The target is a bacterial ChrR-like cupin domain-containing protein: MHAIVSDTADKHPETHHRGRDDLPYVTLIAGLEFKLLQVNADTGLWVVQTRFAPGLTIPRHKHTGDVYAVTFSGSWKYLEYPQVNIAGSYLYEPAGSMHTLHVPASNTEPTEVWFAINGANLNLDEQDNVESIWDTSFITALYLEECRKAGFPVPEVIGL

The starting design is a 64-residue minibinder: MTIEESIKVLKGLERLFKRKIRRLRRILENDVNISKHEAELLLKSTMWAYDVAKKDRKEQEARR

Structure prediction before any mutation:
């Protein structure tokens, strides 16, 4: 009677988990903090959780890819639309969409929003010319640099 | 992350950003299907990203 030993097993991609406090918030621009949860350089994906200060405006920008968002707390809106996002709101921003993000100055609590972003934010000047680009490479490098400046270890971002 | 793990990750990012820099330079020289202005912005930001990863890697290596 021969012992049967399986010497082959399918390798499966690992499930990755990050707890609420496993990654630090850093500043992207004044009034906008984020933690970088996940990137995929091949597809251009970047997944962030953001924290918006009351009164924040992110100037008009265009998305090159699809964006998905869930609001966890606070309130915010795109100036181009009447809808206000609050806890539980889901937002779909198709490739090519263009908008201006605003957080009411009257907010009394932090606004926190989860975004999965494909491609780039093309940040526009007052003449709608592209003046800067936030994409996976830029956001990754910014997160690394801000973590380094704050004395944190290299962050364990999923997909690095 | 440990120092050795950090060096490995940062070297990987350096290679990735360097590959993207080469692709963007090729586009600017030979193929202008995207706006030249947008390609120049991407090139500048990607070169900065490469420098960030390289600087961080060198700091980790100095701490070995």
């Amino acid at each position: 009677m021969h012992a049967i030993v399986s010497d082959t097993a399918d390798k499966h991609p690992e499930t990755h988990h990050r707890g609420r406090d496993d990654l630090p918030y850093v500043t992207l621009i004044a009034g906008l903090e984020f933690k970088l949860l996940q990137v995929n350089a091949d597809t251009g994906l970047w997944v962030v959780q953001t924290r918006f200060a009351p009164g924040l405006t992110i100037p008009r920008h265009k998305h090159t890819g699809d964006v998905y968002a869930v609001t966890f707390s606070g309130s915010w809106k795109y100036l181009e639309y009447p809808q206000v996002n609050i806890a539980g709101s889901y937002l779909y921003e198709p490739a090519g969409s263009m908008h201006t993000l605003h957080v009411p100055a009257s907010n009394t609590e932090p606004t926190e929003v989860w975004f999965a972003i494909n491609g780039a934010n093309l940040n526009l000047d007052e003449q709608d010319n592209v003046e800067s680009i936030w994409d996976t490479s830029f956001i990754t490098a910014l997160y690394l640099e801000e973590c380094r400046k704050a004395g944190f270890p290299v962050p364990e971002v999923i997909g690095l | 992350m440990t120092i050795e793990e950090s060096i490995k990750v940062l070297k990987g990012l350096e290679r990735l950003f360097k590959r993207k820099i080469r692709r963007l330079r090729r586009i600017l020289e030979n193929d202008v299907n995207i706006s030249k202005h947008e390609a120049e912005l991407l090139l500048k930001s990607t070169m900065w990203a490469y420098d960030v990863a390289k600087k961080d890697r060198k700091e980790q290596e100095a701490r070995r």

The site centers on a target helix that presents Ser137, Phe138, Thr140, Ala141, Leu142 and Leu144, followed by the charged Glu145 and Arg148. It extends to a strand around Ile133 and to loop residues including Ala41, Val130, Val154 and Leu160. The binder lays two helices across this surface.

Every structure and change in binding described here comes from computation, not measurement. Each mutant is built on, and compared with, the best design so far, called the template.

According to the prediction, the Phe17Leu mutant binds the target worse than the template. Phe17, in the binder's first helix, rests against target Ser137. With leucine there is no reliable model of the complex, so the new contacts are unknown, but a smaller aliphatic side chain may be a poor stand-in for the flat ring.

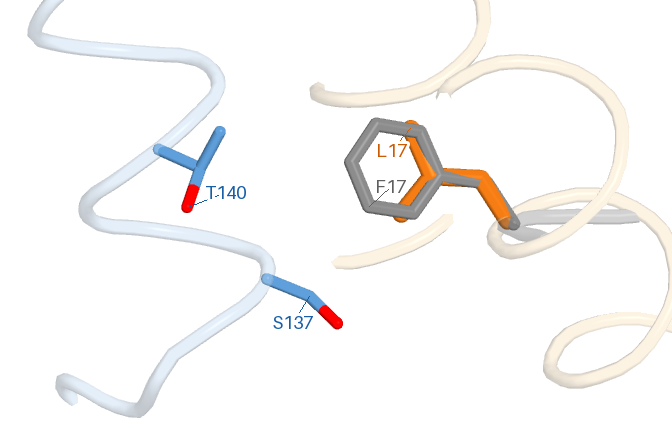
Phe17Leu beside target Ser137 and Thr140, with the old side chain gray, the new one orange and target residues blue. Throughout, dashed lines are the polar contacts of just the one model drawn; only those that persist from model to model count as bonds in the text.

Relative to the template, Phe17His seems to disfavor complex formation. Histidine offers a ring, though a smaller and more polar one, and again the binder cannot be placed with confidence. Together these mutants suggest that the spot by target Ser137 needs both bulk and hydrophobicity. Phe17 stays.

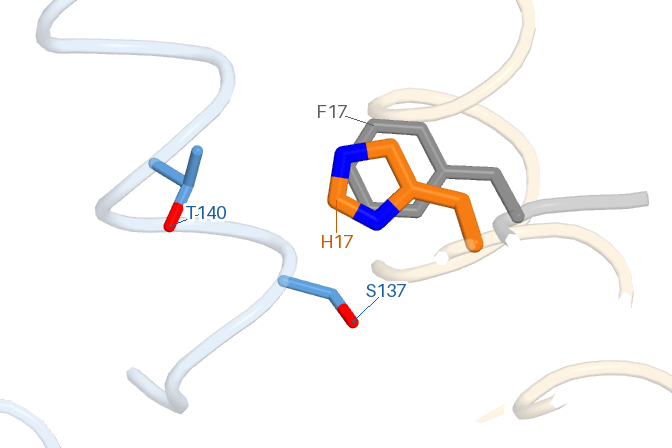
Phe17His beside target Ser137 and Thr140.

With Asp56Leu in the second helix, the binder is expected to be a tighter partner. Aspartate forms a salt bridge with target Arg148 but also lies near the like charge of Glu145. Leucine gives up both interactions and packs against Leu144 and Arg148. Binder Lys55 gains a salt bridge to Glu145, and binder Met1 a backbone hydrogen bond to target Glu156. Relief of repulsion may outweigh the lost bridge. This mutant becomes the template.

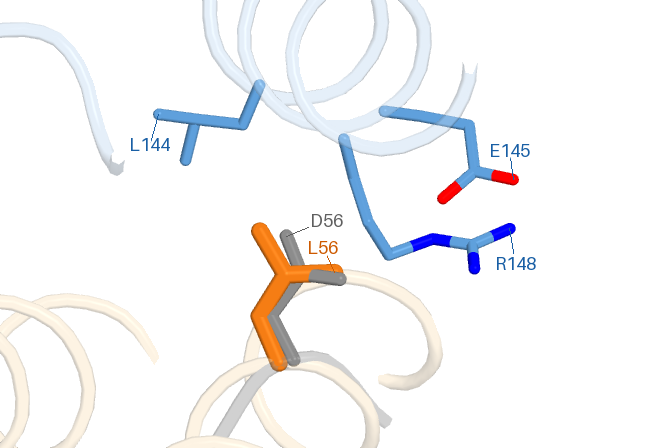
Asp56Leu with target Leu144, Glu145 and Arg148.

The predicted consequence of Leu41Phe is weakened binding. Leu41, early in the binder's second helix, fits against target Val130, Glu131 and Ile133. The mutant yields no trustworthy arrangement, perhaps because a rigid ring is too bulky for that space.

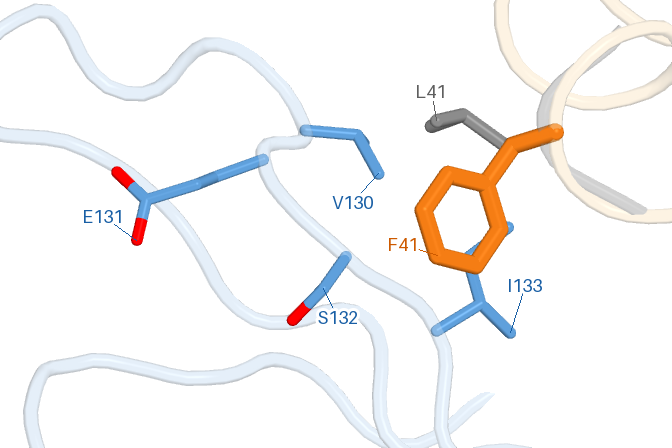
Leu41Phe with target Val130, Glu131, Ser132 and Ile133.

The Val52Ile mutant is predicted to bind about as well as the template. From the second helix, either side chain contacts target Ala141 and Glu145, so the extra carbon finds no new partner. Elsewhere, binder Met1 loses its hydrogen bond and binder Gln60 its packing against target Val154. Valine is retained.

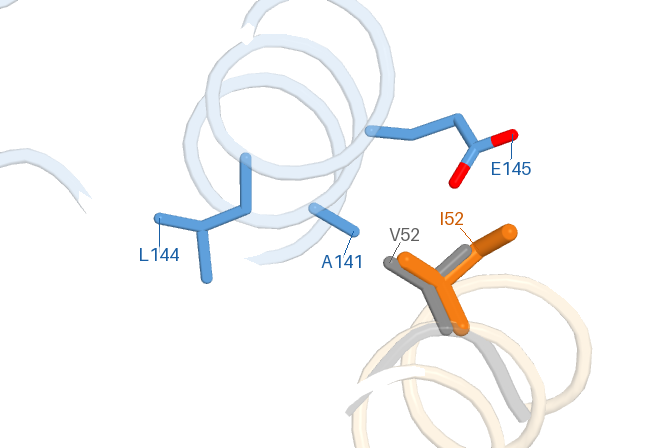
Val52Ile with target Ala141, Leu144 and Glu145.

Made together, Leu10Phe and Ala49Thr seem to disfavor the modelled complex. In the first helix, Leu10 only grazes target Leu144 and Val154, whereas phenylalanine packs against both. In the second, threonine likewise firms up Ala49's faint contact with target Ser137 and Ala141. Binder Gln60 loses its packing on Val154. Closer contact is evidently no guarantee of improvement, and this pair alone cannot tell us which substitution is responsible.

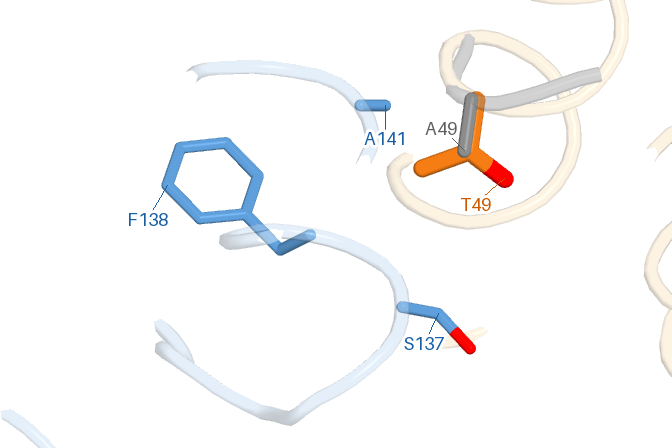
Ala49Thr with target Ser137, Phe138 and Ala141.

If Leu10Phe alone is introduced, the target is expected to find the binder a far tighter partner. The ring again reaches target Leu144 and Val154, plausibly filling a hydrophobic space that leucine leaves open, even though binder Val52 and Gln60 lose packing against Glu145 and Val154, respectively. The comparison also singles out Ala49Thr as the liability in the previous pair. Phe10 joins Leu56 in the template.

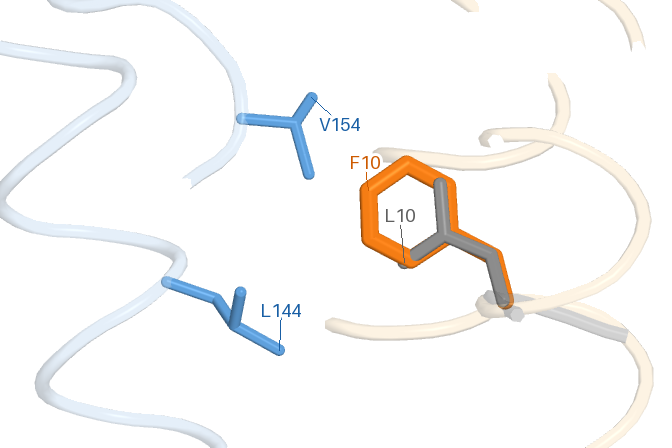
Leu10Phe with target Leu144 and Val154.

The computed result of Val9Ile is preserved binding. Both side chains reach from the first helix to target Leu160, and binder Val52 regains contact with Glu145. Valine apparently supplies enough hydrophobic surface already, and it stays.

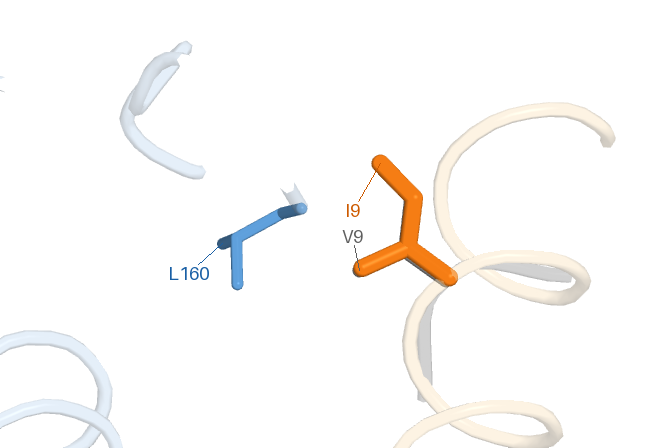
Val9Ile beside target Leu160.

By the prediction, Ser6Gly binds worse than the template. Serine, in the first helix, just brushes target Val154, while glycine has no lasting contact; binder Val52 again picks up Glu145. So faint a lost contact explains little. Glycine's flexibility tends to destabilize helices, which may be the real cost.

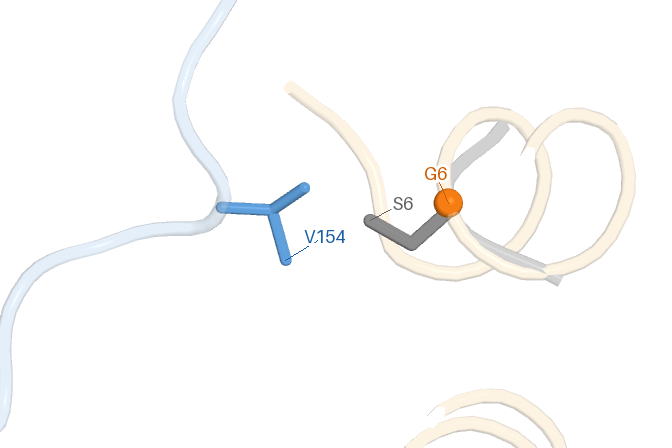
Ser6Gly beside target Val154.

Relative to the template, Leu41Thr with Val52Glu is predicted to disfavor complex formation strongly, and no dependable bound structure emerges. Threonine would offer less hydrophobic surface than leucine to target Val130, Glu131 and Ile133. Glutamate would put a charge where valine meets target Ala141, near the acidic Glu145. Either substitution, or both, could be to blame.

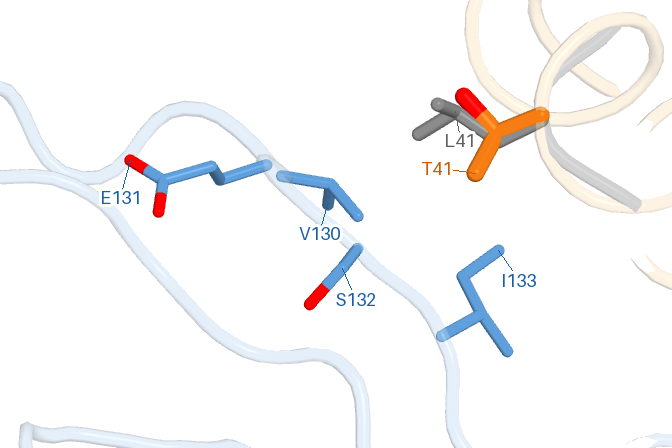
Leu41Thr, laid onto the earlier design's pose, with target Val130, Glu131, Ser132 and Ile133.

Engineering in Ala49Ile is expected to make the binder a far looser partner. Alanine lightly touches target Ser137 and Ala141, and the isoleucine mutant has no well-defined placement. Given the threonine result, the likely reading is that the helices approach too closely here for a larger, branched side chain. A faint contact need not mean spare room.

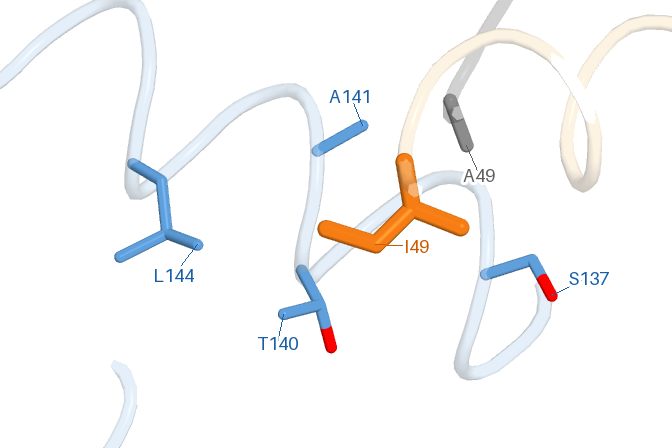
Ala49Ile with target Ser137, Thr140, Ala141 and Leu144.

The predicted consequence of Ile7Lys plus Lys44Met is greatly weakened binding. These positions, in the first and second helices, make no persistent contact with the target before or after substitution, so the contacts do not explain the loss. An effect on the binder's own fold is possible.

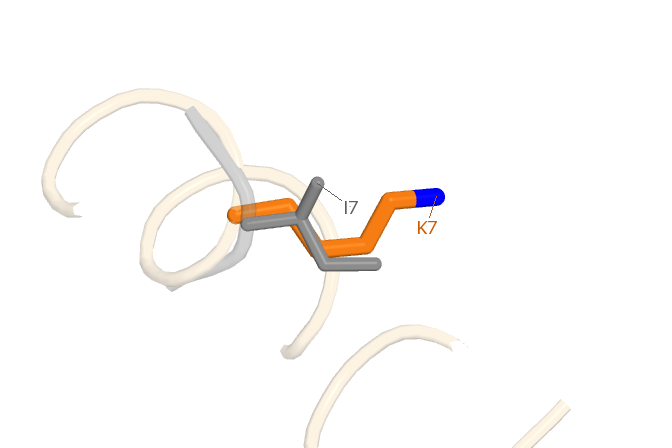
Ile7Lys, with no target residue near enough to draw.

According to the prediction, the mutant combining Leu16Phe and Trp48Phe binds worse than the template. In the first helix, position 16 keeps its contact with target Ala41. In the second, Trp48 spans target Phe138, Ala141 and Leu142, but the smaller phenylalanine misses Leu142. Binder Ser45 and Val52 gain contacts with Phe138 and Glu145, while binder Leu13 loses Thr140. Reduced coverage at position 48 is a plausible cause, though it is not isolated.

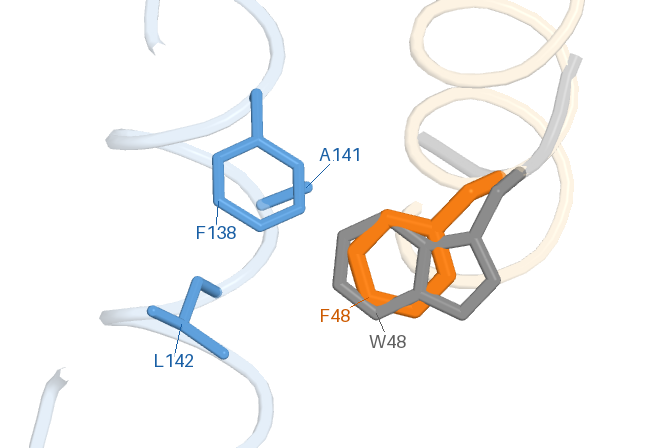
Trp48Phe with target Phe138, Ala141 and Leu142.

On its own, Trp48Ile seems to disfavor the modelled complex severely. Where the mutant would sit is uncertain, but isoleucine probably cannot cover the hydrophobic patch of target Phe138, Ala141 and Leu142 as the broad indole does. The template keeps Trp48.

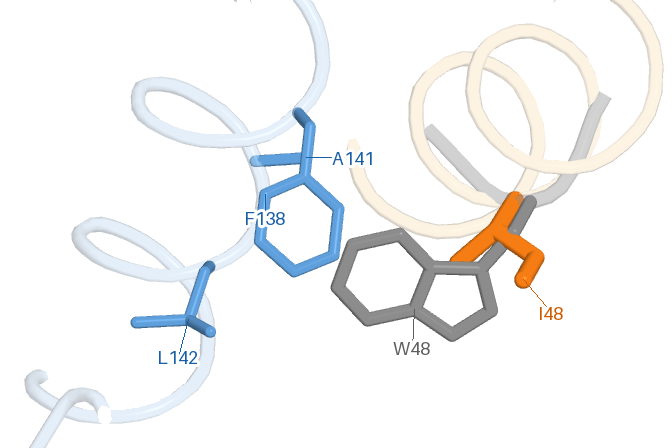
Trp48Ile with target Phe138, Ala141 and Leu142.

If Val32Pro and Gln60Glu are introduced together, the target is predicted to find the binder a far tighter partner. Late in the second helix, Gln60 merely skims target Val154, whereas glutamate forms a salt bridge with Arg148. Position 32, in the binder's connecting loop, has no stable target contact either way, but proline might stiffen the turn. Binder Val52 regains Glu145, and binder Leu13 loses Leu160. The credit cannot be divided, and both substitutions enter the template.

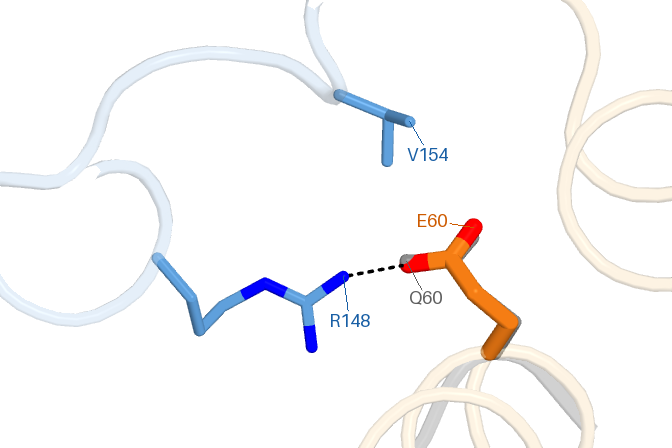
Gln60Glu with target Arg148 and Val154.

The computed effect of Leu41Ile with Glu59Pro is weakened binding. Isoleucine keeps leucine's contacts and adds target Ser132, while binder Ser6 and Leu13 gain packing against Val154 and Leu160. Proline, however, removes Glu59's salt bridge to target Arg148 and lacks the amide hydrogen that a helix relies on. It is the likelier culprit, although neither substitution is tested alone.

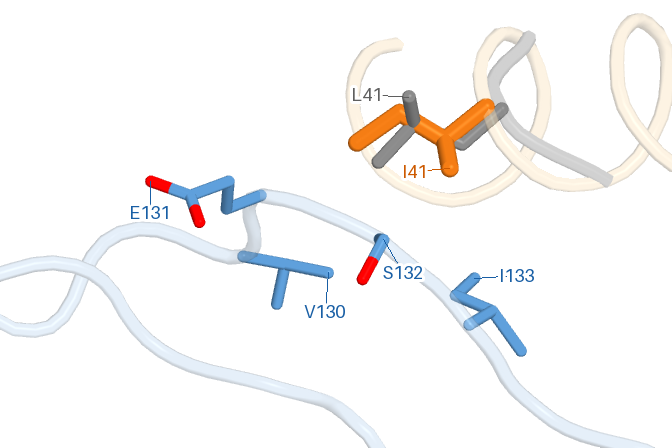
Leu41Ile with target Val130, Glu131, Ser132 and Ile133.

The Leu56Asn mutant is predicted to bind much as the template does. Asparagine loses target Leu144 but still lies against Arg148 and hydrogen-bonds to Glu145, and binder Glu59 adds packing on Arg148. Since a neutral near-twin of aspartate matches leucine, the earlier gain here probably owes more to removing the charge than to adding hydrophobicity. Leucine stays.

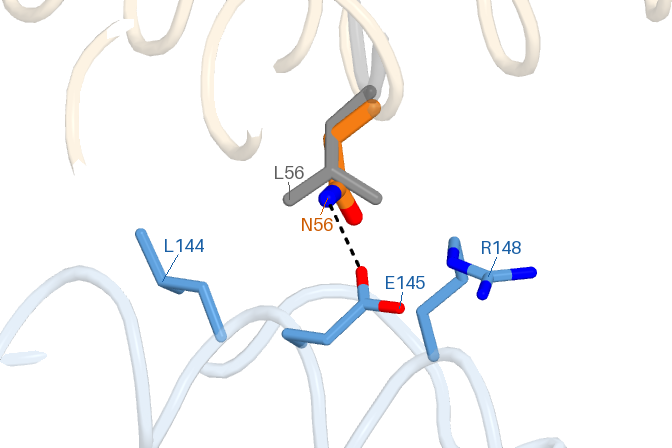
Leu56Asn with target Leu144, Glu145 and Arg148.

Leu16Ile seems to leave predicted complex formation essentially unaffected. Either isomer rests on target Ala41, suggesting that the exact branching matters little. Binder Leu13 regains Leu160 as binder Val52 loses Glu145, and the template is unchanged.

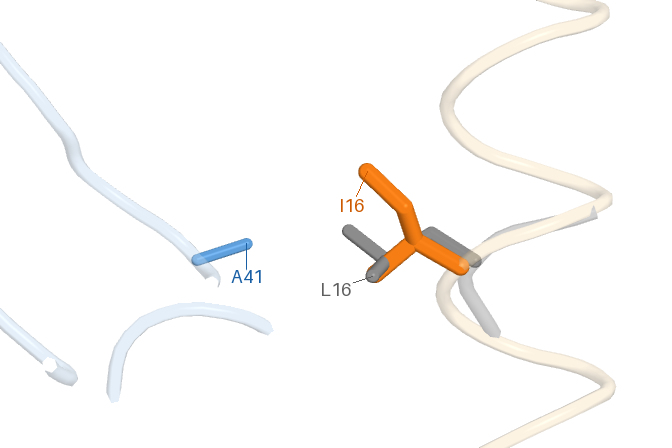
Leu16Ile beside target Ala41.

The best design carries Leu10Phe, Val32Pro, Asp56Leu and Gln60Glu. Its interface is modelled with confidence, and it is predicted to bind far better than the starting design.

Its sequence is: MTIEESIKVFKGLERLFKRKIRRLRRILENDPNISKHEAELLLKSTMWAYDVAKKLRKEEEARR

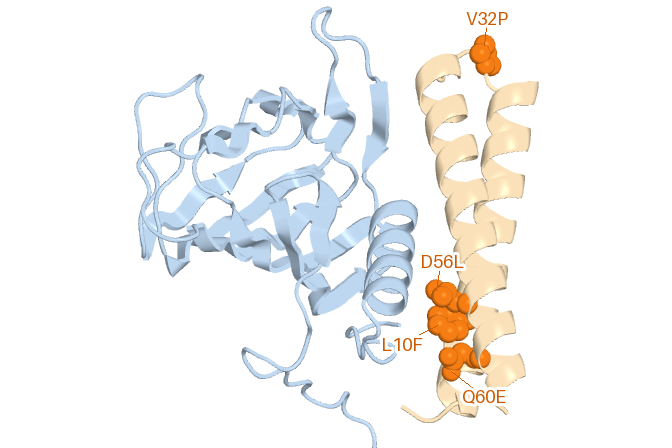
The whole final complex, with the target pale blue, the binder pale orange and the side chains that differ from the start as orange spheres.

For this target, the predictions favor large aromatic side chains at three binder positions: Phe10 against target Val154, Phe17 against Ser137, and Trp48 across Phe138, Ala141 and Leu142. They favor keeping binder Leu41 against Val130, Glu131 and Ile133, and a small alanine at position 49. Positions 9, 16 and 52 are served by medium aliphatic side chains, with isoleucine doing about as well as the originals. Binder Lys20, which bonds to target Asp135 and Ser137, and binder His37, which bonds to the Val130 backbone, supply polar contacts whose importance is untested.

Around the target's charged pair, the favored arrangement is binder Lys55 facing Glu145, binder Glu59 and Glu60 facing Arg148, and a neutral residue, leucine or asparagine, at 56. Support for Glu60 comes only in combination with the loop's Pro32. The predictions argue against shrinking the aromatic residues, or placing phenylalanine at 41, a branched side chain at 49, aspartate at 56 or glycine at 6. On the weaker evidence of paired substitutions, they also discourage threonine at 41, glutamate at 52, proline at 59 and the combination of Ile7Lys with Lys44Met.